# Editing a nanobody against a DNA ligase BRCT domain

The target was the BRCT domain of DNA ligase from *Syntrophus aciditrophicus*.

Target sequence: PRSAPLTGKTFVFTGALSRMTRDEAKQIVESLGGQAAGTVTKKTDYVVAGEAAGSKLQKAQKAGIAILSEEEFLRLAGKI

Starting nanobody, numbered sequentially along the chain: QVQLVESGGGLVQAGGSLRLSCAASGFPRDKYFMAWFRRAPGKEREFVAAIVGDLSITFYTDSVKGRFTISRDHAKNTVSLQMNSLRPEDTAVYYCAASRELSSPESVGSWAYWGQGTRVTVSA

The predicted pose of the binder on its target:
Amino acid sequence: PRSAPLTGKTFVFTGALSRMTRDEAKQIVESLGGQAAGTVTKKTDYVVAGEAAGSKLQKAQKAGIAILSEEEFLRLAGKI
Amino acid sequence: QVQLVESGGGLVQAGGSLRLSCAASGFPRDKYFMAWFRRAPGKEREFVAAIVGDLSITFYTDSVKGRFTISRDHAKNTVSLQMNSLRPEDTAVYYCAASRELSSPESVGSWAYWGQGTRVTVSA
């Protein structure tokens, strides 16, 4: 991937991640220029949904926020 | 109401180029995933290309890599497919698709919204 393809983008992770820890997910986002946040707000650009995602996923769906599976996030990040 | 309208199809000789456009309306936010699929005569719809949110990250099926370019103009809320070095096997109806969720871009079932299609015919 390009050196900072996620610049200016805020990601929220929800549910159980199967291929990485939450710290690893944050480090991946930050290494590509983005930010990881703990809550879904109007400034959230993407939600990455793992297994058994709960209220954060529901909030993102209702707010029309773009949602990625964990696999597609890793593909976007160049890790798979 | 979400609407996707394709344009730009037509008849072109092999080796030629076409640019398809898809105008999107009715989305409450500008960050959604968009893709192009195509359906050749007698076949099922197959994935061509997708663009993730903004314009920096794209995916392509192998048979079009290096020949097709997907791009997005957020100001006009359109997505385009520049098709170069066209071959007769590219003949198909091309469909624009969109979703707020992306998990399996190559799967038709992953896309919530569809356009009516624009026909591309590539003659030998």
């Amino acid at each position: 991937p390009r050196s900072a393809p996620l610049t200016g983008k805020t990601f929220v992770f929800t549910g159980a991640l199967s291929r990485m820890t939450r710290d690893e997910a944050k480090q991946i986002v930050e290494s590509l220029g983005g930010q990881a946040a703990g809550t879904v707000t109007k400034k959230t650009d993407y939600v990455v949904a793992g297994e058994a995602a709960g209220s954060k996923l529901q909030k993102a769906q209702k707010a029309g926020i773009a949602i990625l599976s964990e696999e597609e996030f890793l593909r976007l990040a160049g890790k798979i | 109401q979400v609407q996707l309208v394709e344009s730009g199809g037509g008849l072109v000789q092999a080796g030629g180029s076409l640019r398809l456009s898809c105008a999107a309306s009715g989305f409450p936010r500008d960050k959604y995933f968009m893709a192009w699929f195509r359906r050749a005569p007698g076949k099922e719809r197959e994935f061509v290309a997708a663009i993730v949110g903004d314009l920096s990250i794209t995916f392509y099926t192998d048979s079009v890599k290096g020949r097709f370019t997907i791009s997005r103009d957020h100001a006009k809320n359109t997505v385009s497919l520049q098709m170069n070095s066209l071959r007769p096997e590219d003949t198909a109806v091309y469909y624009c698709a969109a979703s707020r969720e992306l998990s399996s871009p190559e799967s038709v079932g992953s896309w919530a919204y569809w356009g009516q299609g624009t026909r591309v015919t590539v003659s030998a």

All structures and binding outcomes here were computed, and none was measured.

## 1. Positions 33 and 104

The first mutant changed the binder's F to Y at position 33 and S to D at position 104. It was predicted to bind the target far worse than the starting design, which remained the running best.

F33, in CDR1, had rested against target Y46, A66, I67 and L68, while S104, in CDR3, had only grazed target E72. The mutant could not be placed reliably on the target. A hydroxyl in a nonpolar patch or an acid beside E72 could each have been responsible.

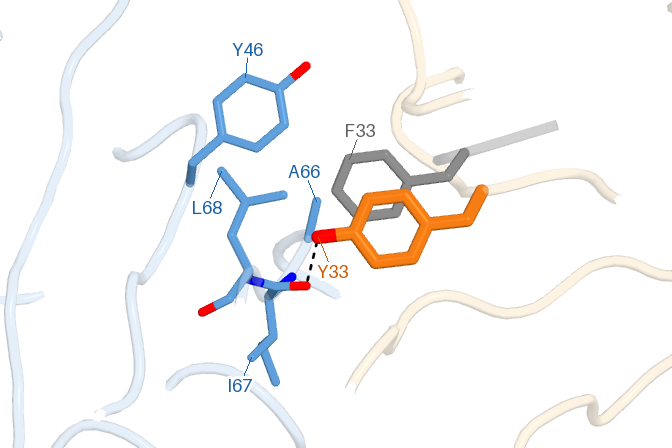
F to Y at position 33, with the old side chain in gray, the new one in orange, and target Y46, A66, I67 and L68 in blue. Throughout, dashed lines are the polar contacts of just the one model drawn; a bond that most other predictions lack is treated as absent in the text.

## 2. Position 101

With E to F at position 101, in CDR3, the predicted interaction with the target suffered greatly.

E101 had formed a hydrogen bond with target Q61 and leaned on target I67. A phenyl ring offers nonpolar surface but cannot replace that bond, which may explain the loss. The mutant's own contacts were too uncertain to read.

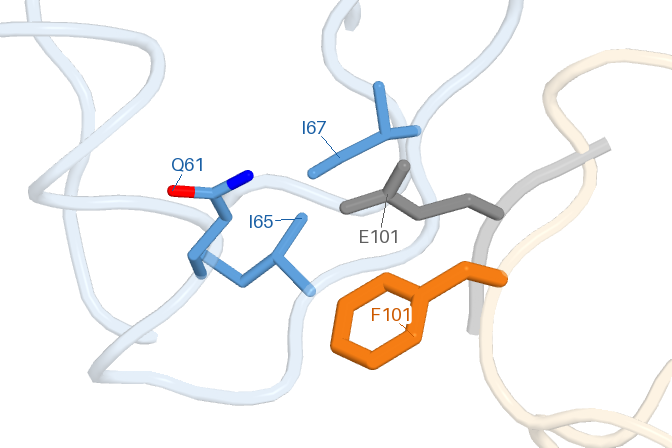
E to F at position 101, with target Q61, I65 and I67.

## 3. Positions 54 and 105

When the binder acquired D to Y at position 54 and P to H at position 105, the complex was predicted to be far less stable.

D54, in CDR2, had made a salt bridge with target K9, and P105, in CDR3, had touched target E72. No dependable binding mode emerged. Losing the charge pair was a plausible cause, although the two edits could not be judged separately.

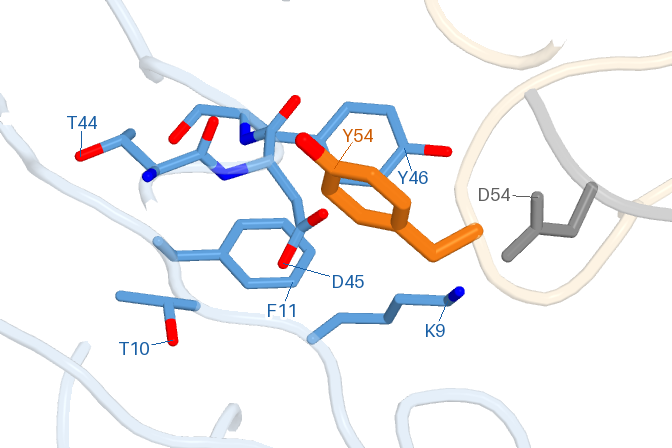
D to Y at position 54, overlaid on the earlier design's pose, with target residues including K9, D45 and Y46.

## 4. Position 52

The mutant carrying V to L at position 52, in CDR2, was predicted to bind worse than the running best.

V52 had only brushed target Y46 and L76, and the mutant's placement was uncertain, so the contacts did not explain the result. Leucine may have suited the local backbone less well than the shorter, β-branched valine.

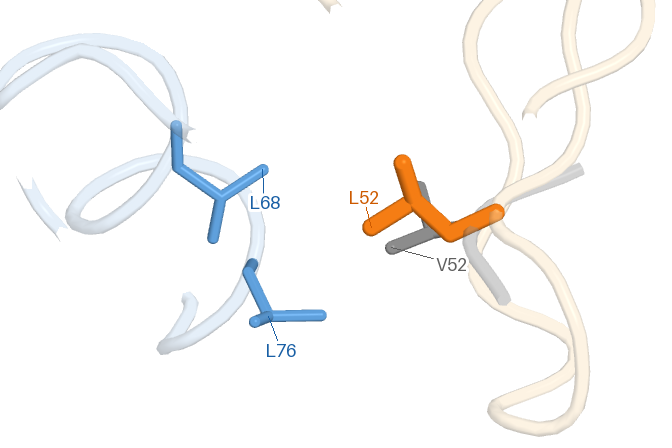
V to L at position 52, with target L68 and L76.

## 5. Position 33

The modelled interaction suffered heavily after an edit of F to M at position 33.

Methionine is hydrophobic, but the mutant found no convincing fit. The patch formed by target Y46, A66, I67 and L68 probably preferred the broad, rigid face of phenylalanine to a narrow, flexible chain.

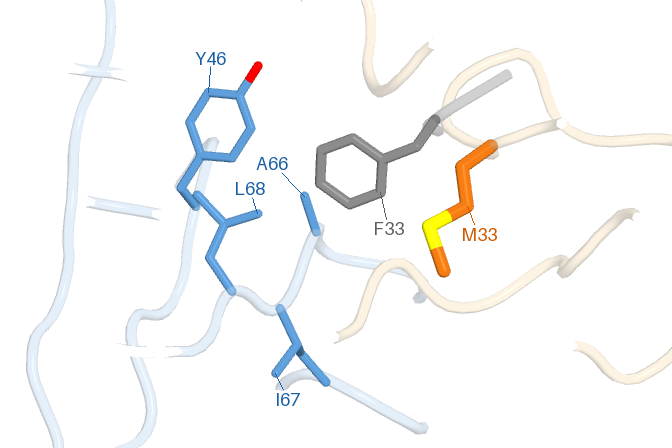
F to M at position 33, with target Y46, A66, I67 and L68.

## 6. Position 54

With D to W at position 54 as the binder's only edit, the complex was expected to be much less stable.

The salt bridge to target K9 was no longer possible, and no trustworthy arrangement replaced it. This suggested that the aromatic residue at the same position could have been enough to harm mutant 3, whether through lost charge or added bulk.

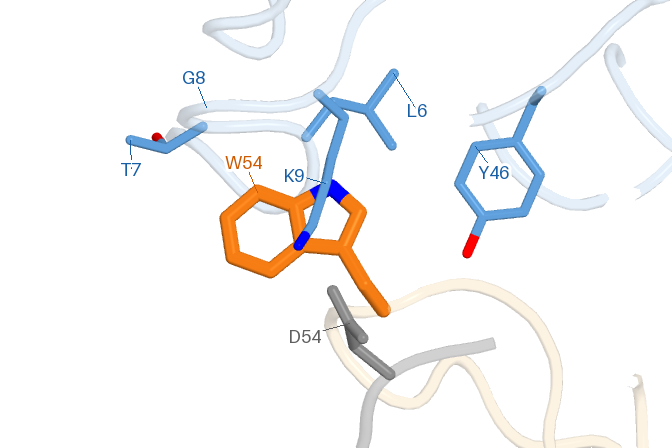
D to W at position 54, overlaid on the earlier design's pose, with target residues including L6, K9 and Y46.

## 7. Position 33

The mutant with F to V at position 33 was computed to bind far worse.

Its position on the target was unresolved. Valine is nonpolar but short, and probably could not span the surface from target Y46 to L68 as the ring had. The starting design was still the running best.

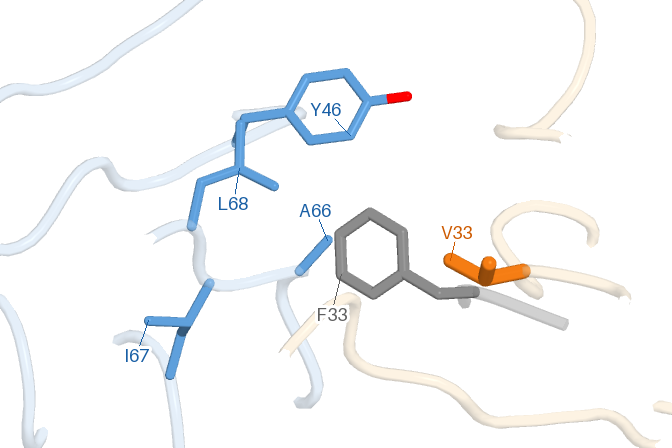
F to V at position 33, with target Y46, A66, I67 and L68.

## 8. Position 100

The predicted interaction benefited greatly from R to V at position 100, in CDR3, and this mutant became the running best.

Like R100, V100 lay against target G64 and formed a backbone-to-backbone hydrogen bond with target I67. Elsewhere, binder K31 gained contact with target Y46. The unchanged local contacts did not account for so large a gain. Valine favors an extended backbone, so it may have steadied the pairing with the target strand while removing a long, charged side chain that had made no salt bridge to the target.

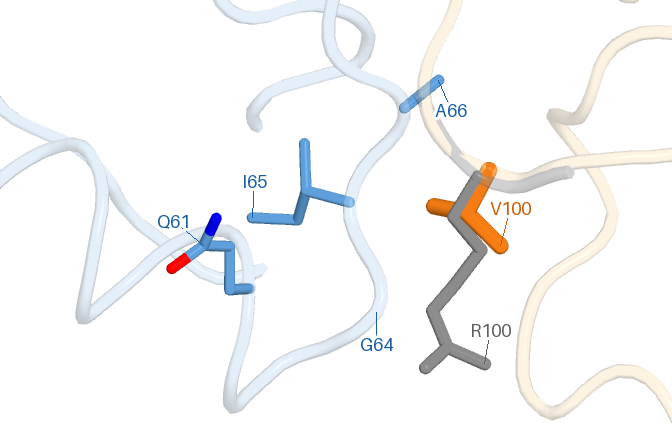
R to V at position 100, with target Q61, G64, I65 and A66.

## 9. Positions 33 and 52

When the running best, now carrying V100, acquired F to I at position 33 and V to Y at position 52, the modelled complex became far less stable.

Its geometry was unreliable. Isoleucine removed the ring that had covered target Y46, A66, I67 and L68, while tyrosine added bulk where V52 had skimmed target Y46 and L76. Other single edits at both positions had already hurt, so either could have contributed.

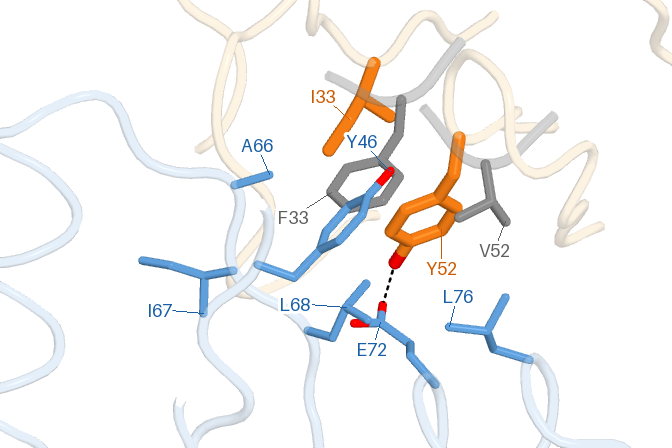
F to I at position 33 and V to Y at position 52, with target Y46, A66, I67, L68, E72 and L76.

## 10. Position 102

The mutant with L to N at position 102, in CDR3, was predicted to bind far worse.

L102 had paired its backbone with those of target I67 and S69 and set its side chain against target L68. Asparagine could in principle keep the backbone hydrogen bonds, yet no clear binding mode remained. Its polar amide was probably a poor partner for L68.

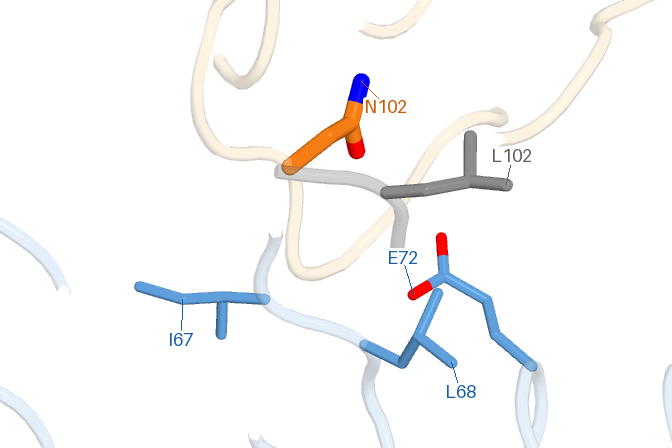
L to N at position 102, with target I67, L68 and E72.

## 11. Positions 31 and 56

With K to N at position 31 and S to G at position 56, the computed interaction benefited. Both edits joined V100 in the running best.

K31, in CDR1, had touched target Y46 and made a salt bridge with target D45, but had also lain against the positively charged target K9. N31 kept the contact with Y46 and formed hydrogen bonds to it and to the backbone of D45. A neutral amide may have suited this mixed-charge surface better.

Neither S56 nor G56, in CDR2, contacted the target steadily. Nearby, binder L55 gained contact with target L76, and binder D54 came close to the like-charged target D45. Glycine might have let the loop adjust, so neither edit could take sole credit.

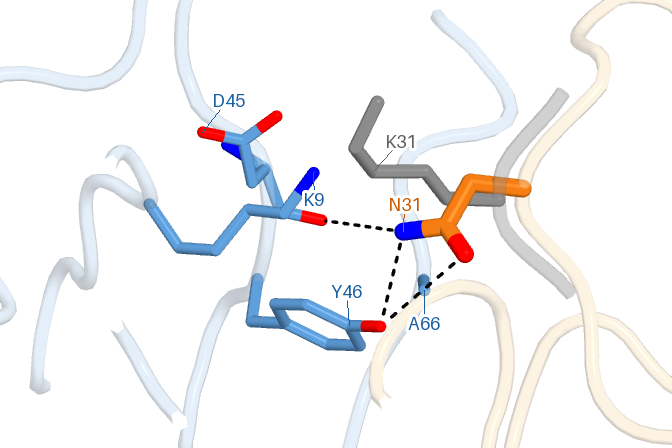
K to N at position 31, with target K9, D45, Y46 and A66.

## 12. Positions 54 and 102

Once the binder took on D to G at position 54 and L to Y at position 102, the complex was expected to be far less stable.

In the running best, D54 had hydrogen-bonded to target Y46 as well as pairing with target K9. Glycine removed that side chain, and tyrosine may have been too large for the place of L102 against target L68. Without a credible model of the complex, the damage could not be apportioned.

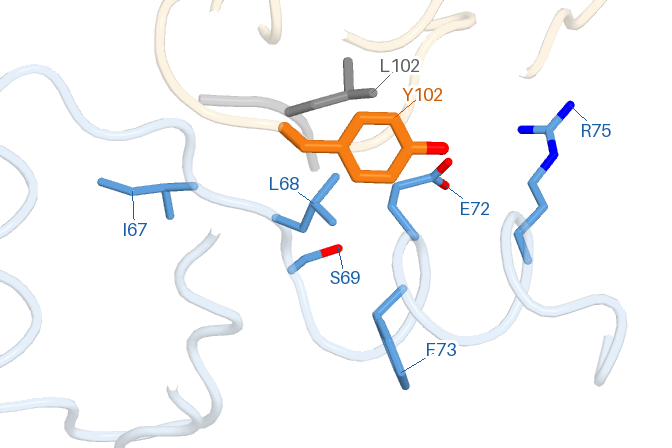
L to Y at position 102, overlaid on the earlier design's pose, with target residues including I67, L68, S69 and E72.

## 13. Position 33

The mutant carrying only F to Y at position 33 was predicted to bind far worse than the running best.

This isolated an edit from mutant 1, though in a newer background, and again the binder could not be placed with confidence. Tyrosine differs only by a hydroxyl, which suggested that the patch around target Y46 and L68 lacked either room or a hydrogen-bond partner for it.

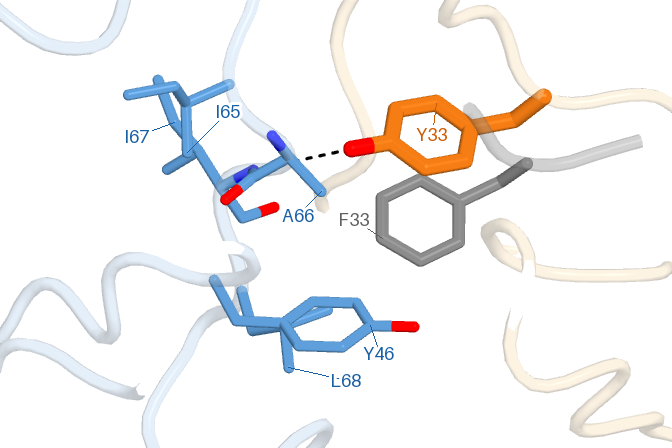
F to Y at position 33, with target Y46, I65, A66, I67 and L68.

## 14. Positions 29 and 33

After R to W at position 29 and F to S at position 33, the predicted interaction suffered severely.

R29, in CDR1, had hydrogen-bonded to the backbone of target K42 and T44 and lain along target G64 and I65. The new contacts could not be established. Tryptophan was unlikely to reproduce those bonds, but given the other results at position 33, the small, polar serine might have caused the loss by itself.

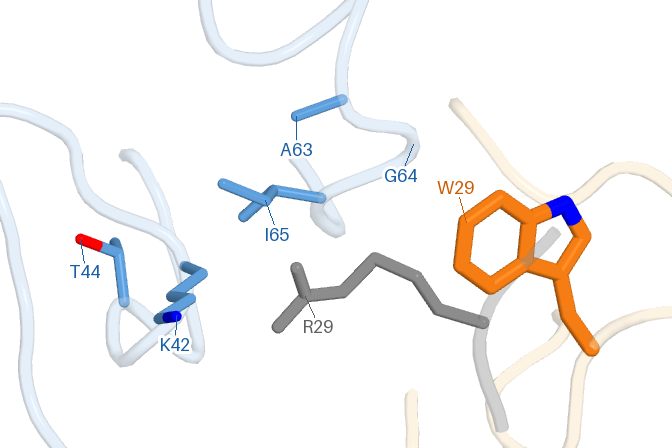
R to W at position 29, with target K42, T44, A63, G64 and I65.

## 15. Position 105

When the binder acquired P to M at position 105, the complex was predicted to be more stable, and the edit was carried into the running best.

P105 had simply rested on target E72. M105 lay against both E72 and R75 of the target helix and formed a hydrogen bond from its backbone to E72. Proline has no backbone NH to donate, so the gain plausibly came from supplying one, along with a longer side chain.

Elsewhere, binder R29 gained a hydrogen bond to the backbone of target A63 and lost that to T44. Binder I57 and E101 settled against target P5 and Q61, respectively, while binder L55 lost touch with target L76.

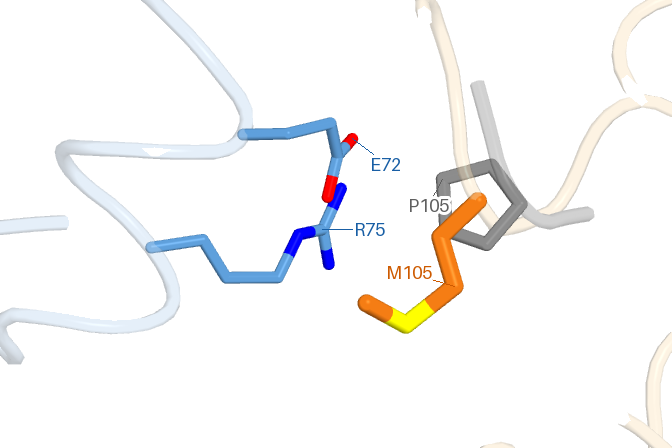
P to M at position 105, with target E72 and R75.

## 16. Positions 29 and 102

The mutant combining R to G at position 29 with L to Y at position 102 was computed to bind far worse.

Glycine removed the side chain that had reached target A63, G64 and I65, and tyrosine replaced the leucine beside target L68. No reliable arrangement was found. Y102 had also appeared in mutant 12, but never alone, so its share of the loss stayed unknown.

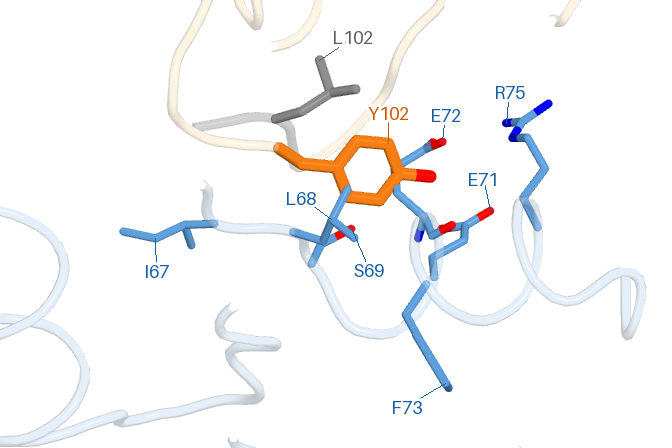
L to Y at position 102, overlaid on the earlier design's pose, with target residues including L68, S69, E72 and R75.

## 17. Position 33

With F to L at position 33, the modelled interaction suffered, and the running best was retained.

L33 still touched target L68 but no longer reached target Y46, A66 or I67. Binder N31 also lost its hydrogen bond to Y46. Leucine apparently filled enough of the site to hold the binder in place, but could not match the ring's coverage.

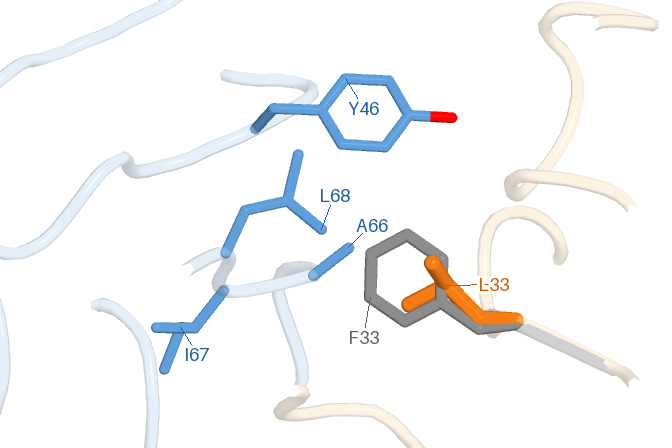
F to L at position 33, with target Y46, A66, I67 and L68.

## What the predictions favor

The best design overall was mutant 15, predicted to bind far better than the start. It carried K to N at position 31, S to G at position 56, R to V at position 100 and P to M at position 105.

Final sequence: QVQLVESGGGLVQAGGSLRLSCAASGFPRDNYFMAWFRRAPGKEREFVAAIVGDLGITFYTDSVKGRFTISRDHAKNTVSLQMNSLRPEDTAVYYCAASVELSSMESVGSWAYWGQGTRVTVSA

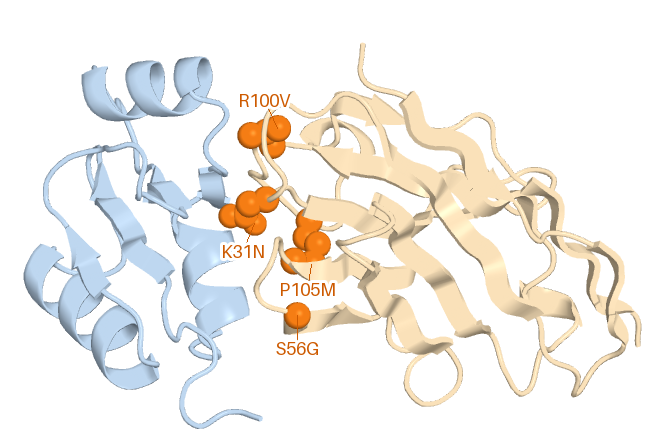
The final complex, with the target in pale blue, the binder in pale orange, and side chains that differ from the start as orange spheres.

The predictions favor a binder that covers the target's nonpolar patch at Y46, A66, I67 and L68 with phenylalanine at position 33, and pairs its CDR3 backbone with the target strand at I67 and S69. Along that pairing, they favor a compact valine at position 100 and a leucine at position 102 to meet target L68.

Around this core, they favor acidic binder residues at position 54, for target K9, and position 101, for target Q61. Methionine at position 105 offers a backbone NH and a long side chain to the target helix. Asparagine at position 31, tested only alongside G56, supplies hydrogen bonds to target D45 and Y46. Binder R29 reaches the target backbone and binder E106 pairs with target R75, though neither contribution was isolated.

The predictions argue against shrinking F33, making it flexible or adding a hydroxyl to it. They also disfavor leucine at position 52, a polar amide at position 102, and bulky aromatics in place of the binder's D54 or E101.